The target is a bacterial protein of the thioredoxin family. Its binding site is mostly loops, with a few residues from helices and strands, and the binder is a nanobody.

Target sequence: MKITILHNKTCNIWRTTKGIIETILKESNLSAEIEEIAVANDAEAQEHHFAGSPQVLIDGQDIDPMARKVTNYHESGCRFYIWKDKLHEGPPKEMLEEAILNKK

Starting nanobody: QWQLVESGGGLVQAGGSLRLSCTASGFTFSDYNMGWYRQTAGNEREWVAFIATNGITKYADSVKGRFTISRDNAKNTVYLQMNSLKPEDTAVYYCAAHSDNRTNSPRYAAYWGQGTPVTVSS

Co-folded model of the target and the binder:
Amino acid sequence: MKITILHNKTCNIWRTTKGIIETILKESNLSAEIEEIAVANDAEAQEHHFAGSPQVLIDGQDIDPMARKVTNYHESGCRFYIWKDKLHEGPPKEMLEEAILNKK
Amino acid sequence: QWQLVESGGGLVQAGGSLRLSCTASGFTFSDYNMGWYRQTAGNEREWVAFIATNGITKYADSVKGRFTISRDNAKNTVYLQMNSLKPEDTAVYYCAAHSDNRTNSPRYAAYWGQGTPVTVSS
Repeated sequence: MKITILHNKTCNIWRTTKGIIETILKESNLSAEIEEIAVANDAEAQEHHFAGSPQVLIDGQDIDPMARKVTNYHESGCRFYIWKDKLHEGPPKEMLEEAILNKK
Repeated sequence: QWQLVESGGGLVQAGGSLRLSCTASGFTFSDYNMGWYRQTAGNEREWVAFIATNGITKYADSVKGRFTISRDNAKNTVYLQMNSLKPEDTAVYYCAAHSDNRTNSPRYAAYWGQGTPVTVSS
């Protein structure tokens, strides 16, 4: 399993997101490769299909179905996550757990 | 053709209140997340507030506790109630429609209103 965290310079929530992922892996006794990609400009955003900071891919697929349908990419902007009728500035732990544990 | 029209801006004294409205046409309003942004001269548009299709709200820290976003899908309208206004709230206020949850970035808006100016005097 490869987990990719993409982020920009202005949205620092990705560090919290990384910490949550590491906690899930430890609690579940799972091993995964964690890759971090800093997106510096719009050209890199286009190259990586960056759907806003933080972005989490599991084996190359964004954990949020909304992001799988977008085709416009920009370096700037923080990304909200909607999970169980709540809005979050990054993916909540339960959302990450479902994505990680269902992939096994 | 889609349209978003803001209204309700004006001149107000510090500590006062204004209620902004934004009425939509030409698209299915209930399918869009809605946001308010503001802009001062020489600066990029700044996110202010967000309301999801299901009514969940989020606010920028600078306005939290003072501003309230709401929507009325039957009237195709989103509102911004602005209380306890400060001179630093002076800006042109824009409503925007988003087809996804990338709503704190103005670059991802699908539709924009023309803006309504708000001036808060000291």

Residues are numbered sequentially along each chain, not by an antibody scheme. At the start, the binder's CDR2 loop lies against target F80 and L87, while CDR3 reaches from target F80 to the polar N72, H74 and D42.

However plausible, all structures and binding effects here are computed, not measured. Each trial alters the reference, the best design so far, and its changes are kept only if predicted binding improves.

Trial 1. Is F29I+R102F expected to increase affinity for the target?

Result: No, a decrease is expected. Binder R102 lies against target A51 and V70 and hydrogen-bonds to N72, which a phenylalanine side chain cannot do. Binder F29 has no steady target contact but could support CDR1. The variant cannot be placed reliably, and neither change can be blamed alone.

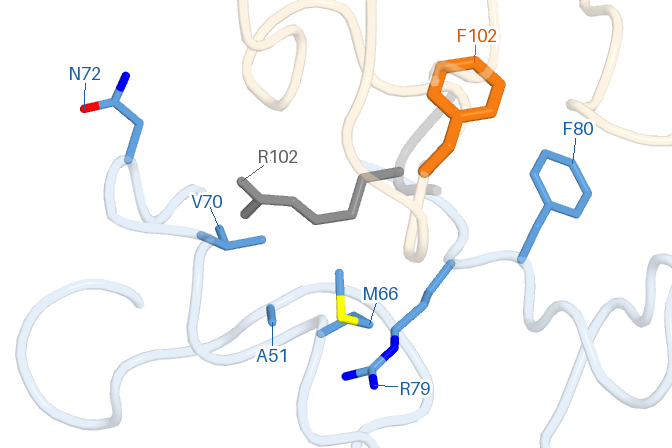
R102F near target A51, V70 and N72, with the old side chain gray, the new one orange and target residues blue. Each close-up shows one of several predicted models, with close polar atoms joined by dashes; the discussion ignores those that don't recur across predictions.

Trial 2. Which tag fits A52L: better, worse or tie?

Result: Better, by prediction, and A52L joins the reference. In CDR2, alanine only grazes target I82, whereas leucine rests against it. The longer hydrophobic side chain probably fills spare room, outweighing a lost contact between binder N104 and target C78.

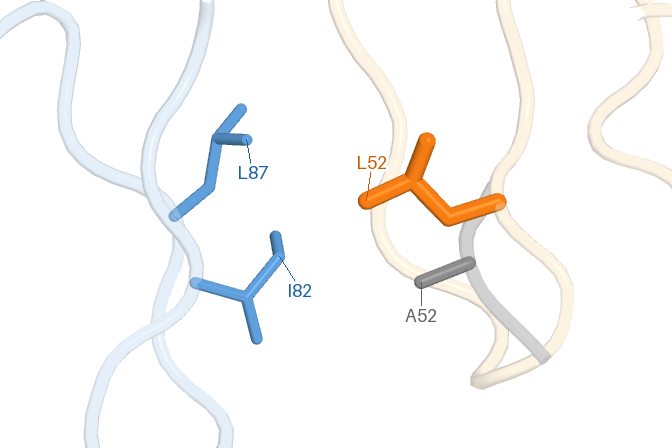
A52L beside target I82 and L87.

Trial 3. Does L52D show enhanced affinity over the reference?

Result: No, predicted affinity is greatly diminished. No dependable complex emerges. Replacing leucine beside target I82 probably sacrifices hydrophobic contact and puts a charge where water has little access.

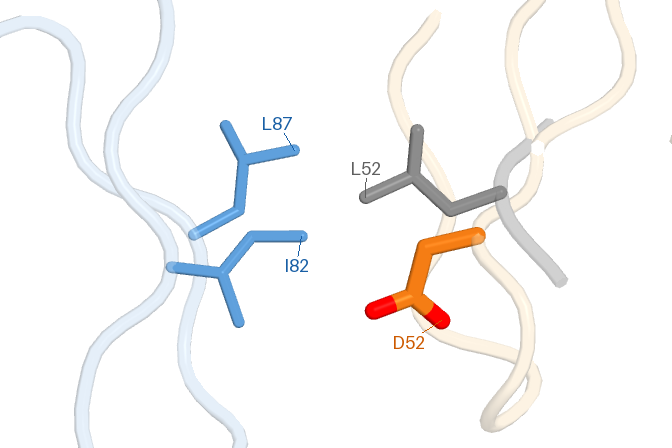
L52D beside target I82 and L87.

Trial 4. What is your verdict on N104W: tighter, looser or the same?

Result: Much looser, as modelled. In CDR3, N104 sits against target F80. With tryptophan the binding arrangement is uncertain, perhaps because the large ring does not fit there.

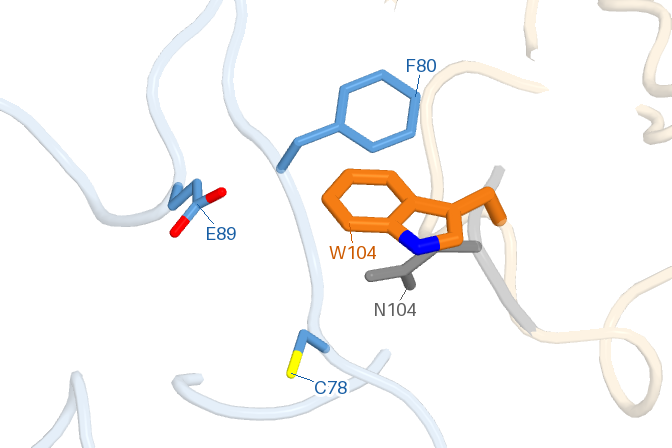
N104W with target C78, F80 and E89.

Trial 5. How would you judge N104I for binding the target?

Result: Very unfavourable; predicted binding falls sharply. Isoleucine might seem a natural partner for target F80, yet the binder finds no reliable placement. Since isoleucine is much smaller than tryptophan, asparagine's polarity or backbone preferences may matter as well as its size.

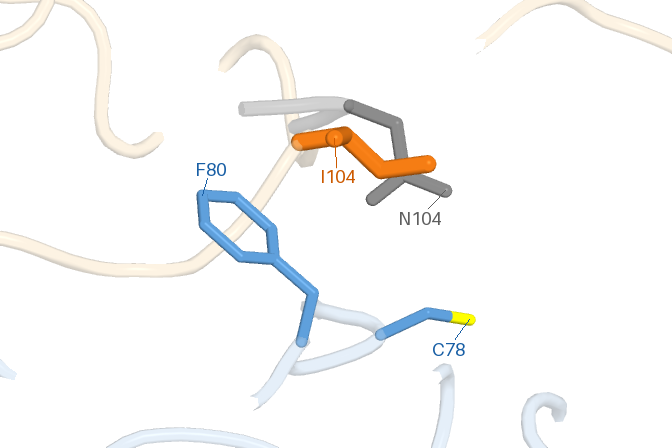
N104I with target C78 and F80.

Trial 6. What would you expect from Y108S?

Result: Expect stronger binding, and Y108S joins the reference. The CDR3 tyrosine leans on target N72 and H74 and bonds to the H74 backbone; serine instead hydrogen-bonds to H74 without that packing. Binder R102 trades a hydrogen bond to target N72 for one to H74, and binder R107 gains a backbone bond to target N72. The smaller residue may let its neighbours settle more favourably.

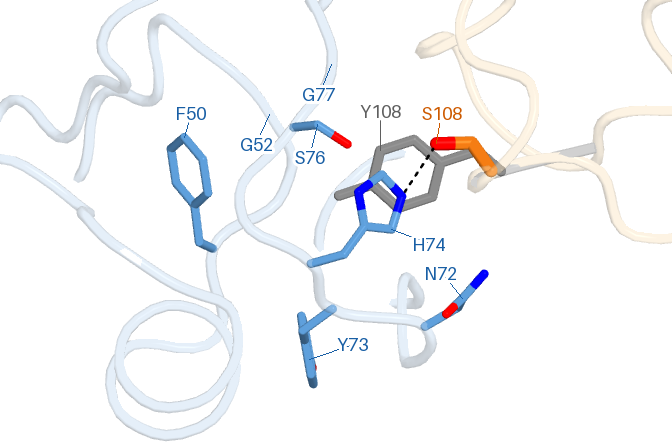
Y108S among target N72, Y73, H74 and S76.

Trial 7. Should S108T increase the binder's affinity?

Result: No, a decrease is expected. Threonine loses the bond to target H74 and only brushes N72 and S76, while the bonds just gained by binder R102 and R107 revert. The hydroxyl remains, so the added methyl group probably disturbs the local fit.

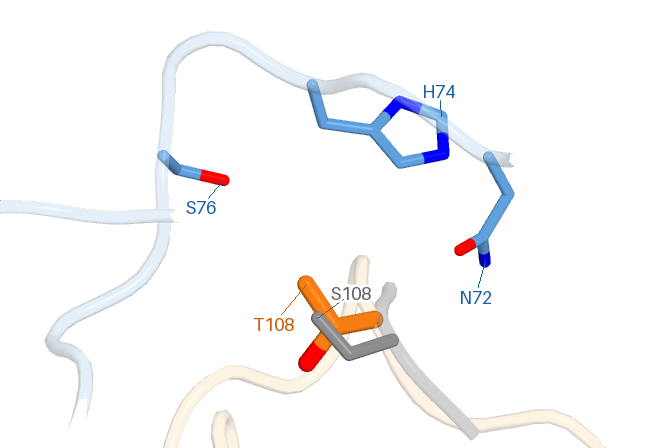
S108T near target N72, H74 and S76.

Trial 8. Is N104E better, worse or a tie?

Result: Worse, in the prediction. Glutamate touches target F80 just as asparagine does, so the contacts do not explain the loss. The penalty is milder than with tryptophan or isoleucine, which fits a preference for a polar residue here.

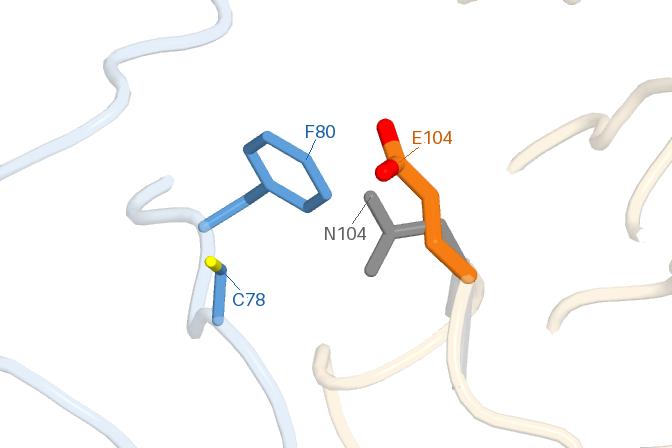
N104E beside target C78 and F80.

Trial 9. Does N104R+R107Y enhance affinity over the reference?

Result: No, computed affinity is much diminished. Binder R107 forms a salt bridge with target D42 and lies against H74, and tyrosine lacks the charge for that bridge. The other change replaces the asparagine beside target F80. With no trustworthy structure for the variant, either or both could be responsible.

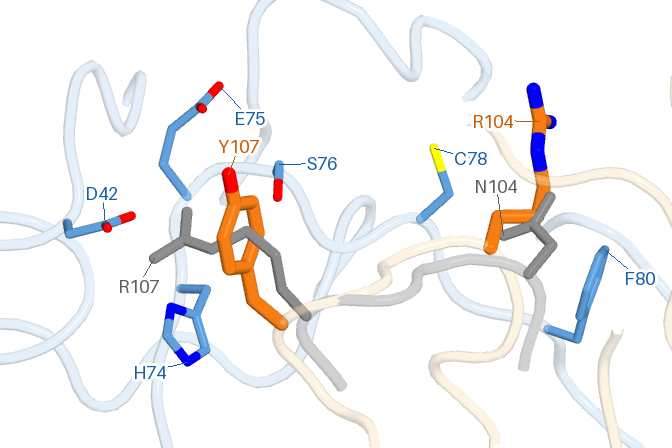
N104R+R107Y with target D42, H74, C78 and F80.

Trial 10. Does K58I+N101W make binding tighter, looser or the same?

Result: Looser, by prediction. Binder I58 still meets target F80 and L87 and adds H88, but lysine's salt bridge to target E89 is gone. Binder W101 spreads over target M66, F80, I82 and L87 while losing asparagine's bonds to the F80 backbone. Binder R102 takes up a backbone bond there, and binder L52 leaves target I82. The new hydrophobic contact apparently does not repay these losses, though the two changes cannot be separated.

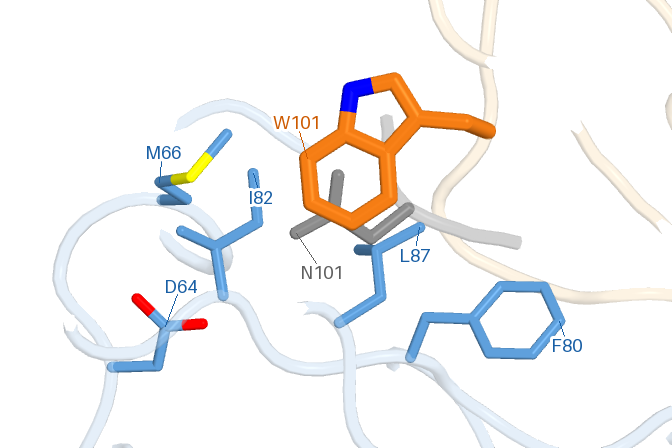
N101W among target M66, F80, I82 and L87.

Trial 11. What verdict would you give I56L+S105E?

Result: Very favourable; predicted binding rises greatly, and both changes join the reference. Binder L56 keeps isoleucine's contacts with target K86 and L87. Where binder S105 only skims target H74, S76 and G77, glutamate lies along them and hydrogen-bonds to S76. Elsewhere, binder R102 gains contact with target G52, and binder S108 loses its bond to target H74. Glutamate's reach is a tempting explanation, but neither change is tested alone.

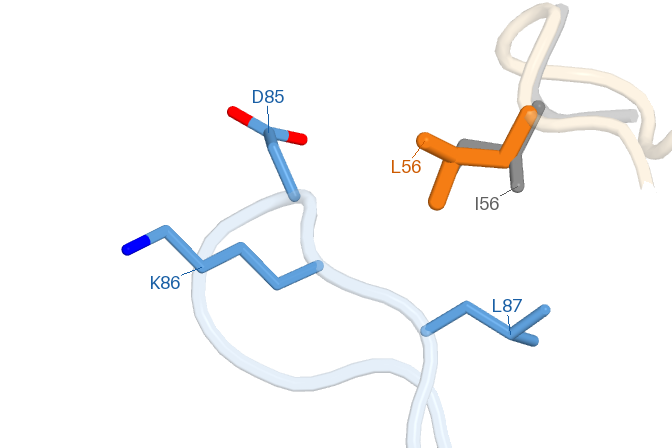
I56L beside target D85, K86 and L87.

Trial 12. What would you expect if L52H+T103W were applied?

Result: Expect much weaker binding. Binder H52 touches target F80 as well as I82. Binder T103 hardly reaches target F80, whereas tryptophan contacts C78, R79, F80 and E89 and pairs backbones with C78. Meanwhile, binder K58 and N104 lose target F80, and binder R102 loses target R79. The new ring may displace useful neighbours, or histidine may suit the hydrophobic patch poorly.

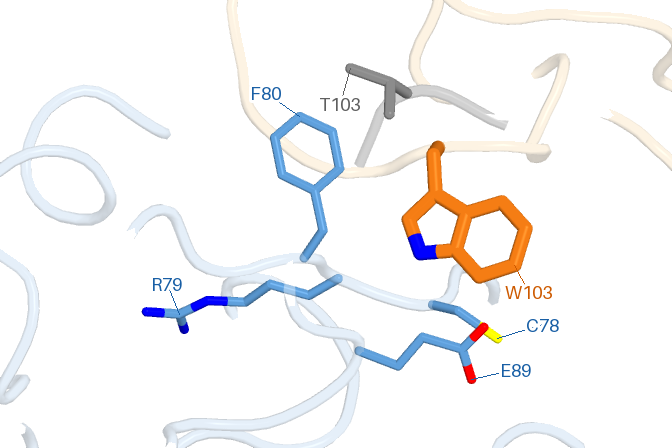
T103W with target C78, R79, F80 and E89.

Trial 13. Is T57M+N101V expected to raise affinity?

Result: No, a large decrease is expected. Binder position 57 stays at the fringe of target L87. Binder V101 keeps the backbone bond with target F80 and adds contact with M66 and R79, while binder R102 loses target R79. These modest shifts do not explain so large a drop.

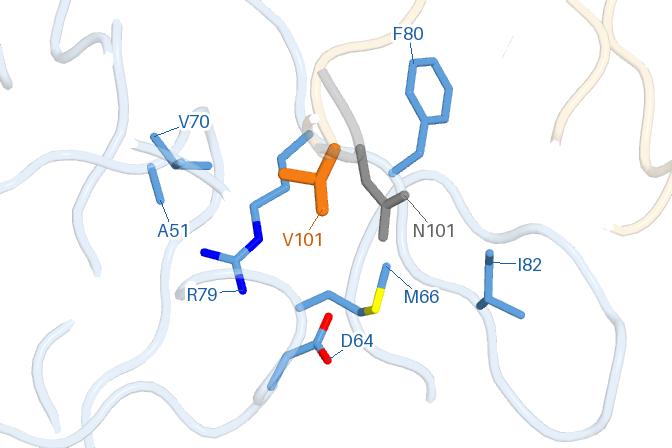
N101V near target M66, R79 and F80.

Trial 14. How would you tag R107T: better, worse or tie?

Result: Far worse, as computed. Arginine supplies the salt bridge to target D42, contact with H74 and a backbone bond to N72, and the threonine variant has no clear placement. This single change suggests that length and positive charge matter here.

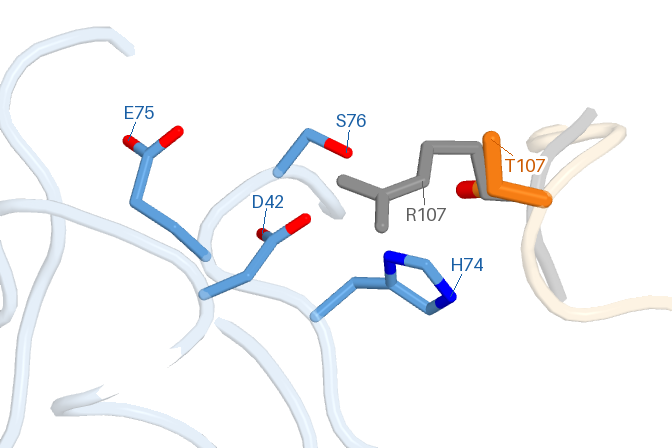
R107T with target D42, H74, E75 and S76.

Trial 15. Does F50W+N101E bind with enhanced affinity?

Result: No, modelled affinity is sharply diminished. In the reference, binder F50 rests on target F80 and L87, and binder N101 pairs with the target F80 backbone. The variant's position is unresolved, so crowding by tryptophan and an ill-placed charge are both only possibilities.

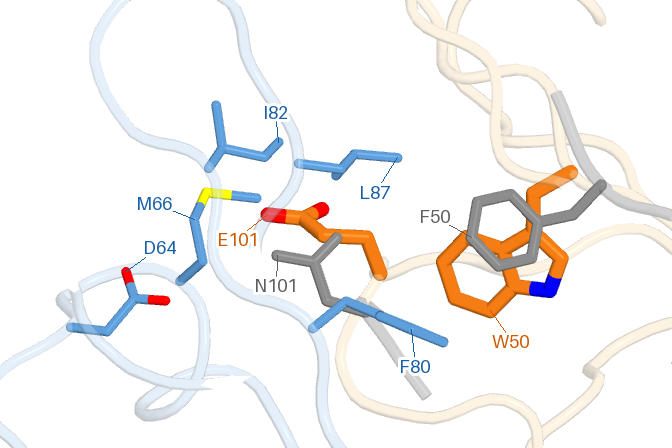
F50W+N101E near target D64, F80, I82 and L87.

Trial 16. What is your call on L56Y+D100I: tighter, looser or the same?

Result: Much looser, by prediction. Before the changes, binder L56 meets target K86 and L87, and binder D100 meets target V70. Afterwards no convincing complex forms, and the contacts do not reveal which change is responsible.

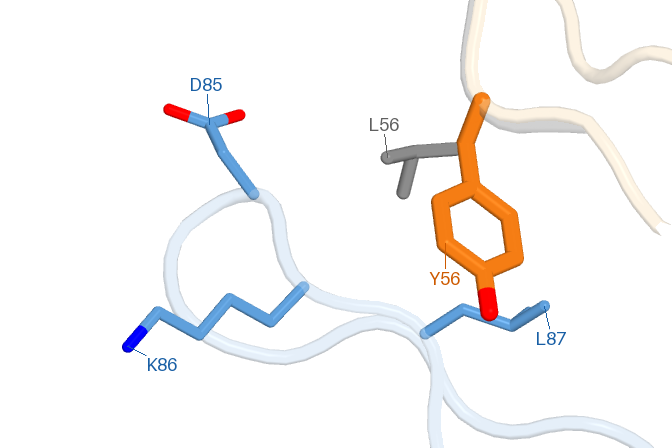
L56Y near target D85, K86 and L87, with the variant laid onto the earlier design's pose.

Trial 17. How would you rate R107H+S108R for binding?

Result: Very unfavourable; predicted binding drops steeply. The variant cannot be positioned with confidence. Histidine, shorter and mostly neutral, is unlikely to keep the bridge to target D42, and arginine may crowd the spot where serine lightly meets target N72 and H74.

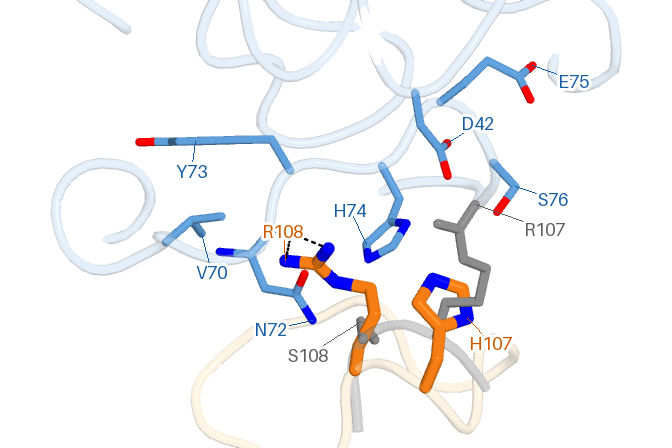
R107H+S108R among target D42, N72 and H74.

Trial 18. What would you expect of N101T against the target?

Result: Expect far weaker binding. Threonine loses the backbone bond with target F80 and holds no steady contact. Binder R102 also loses its bond to target H74 and its contact with R79, although binder R107 gains a bond to target S76. Threonine, like valine, branches next to the backbone, which may distort this part of CDR3.

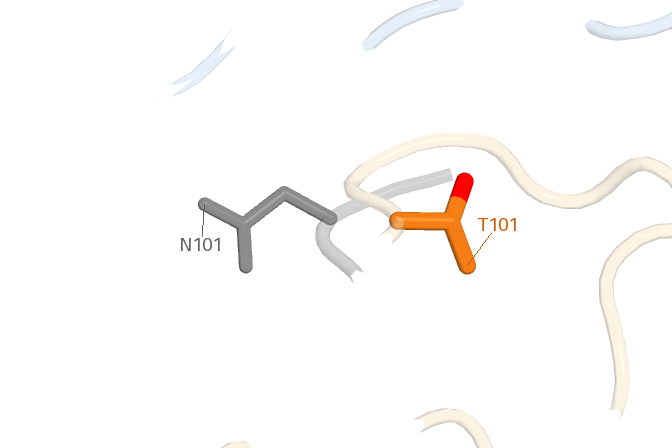
N101T, with the old binder laid onto the new pose and no target residue close enough to draw.

The best design overall carries A52L+I56L+S105E+Y108S. It is predicted to bind far better than the start, and its interface is modelled with confidence.

Final sequence: QWQLVESGGGLVQAGGSLRLSCTASGFTFSDYNMGWYRQTAGNEREWVAFILTNGLTKYADSVKGRFTISRDNAKNTVYLQMNSLKPEDTAVYYCAAHSDNRTNEPRSAAYWGQGTPVTVSS

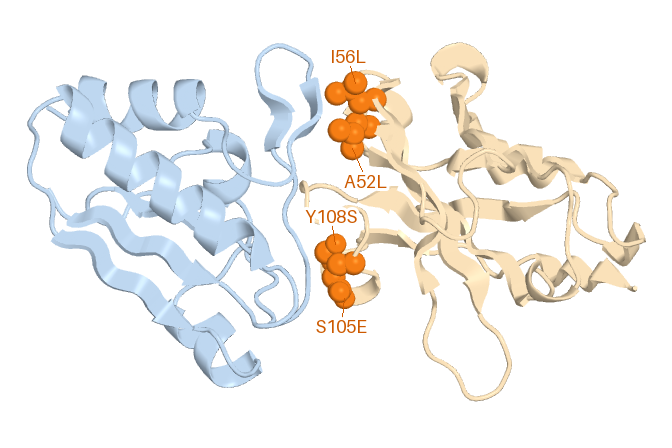
The whole final complex, with the target pale blue, the binder pale orange and side chains that differ from the start as orange spheres.

Against this target, the predictions favour hydrophobic cover for the patch formed by its F80, I82 and L87. Binder F50, L52 and L56 provide that cover, while binder K58 adds a salt bridge to target E89. At binder position 52, leucine is preferred to both alanine and aspartate.

In CDR3, they favour closely fitted polar residues: asparagine at 101 for backbone pairing with target F80, asparagine at 104 beside the same residue, and arginine at 107 to reach target D42. Serine is the best residue tried at 108. Binder R102 bonds to target N72 and H74, and binder E105 to target S76, though these positions are changed only in pairs.

The predictions argue against a negative charge at binder position 52, hydrophobic replacements at 104, branching near the backbone at 101, extra bulk at 108 and loss of the arginine at 107. They also caution against large rings that add contacts of their own while their neighbours lose theirs.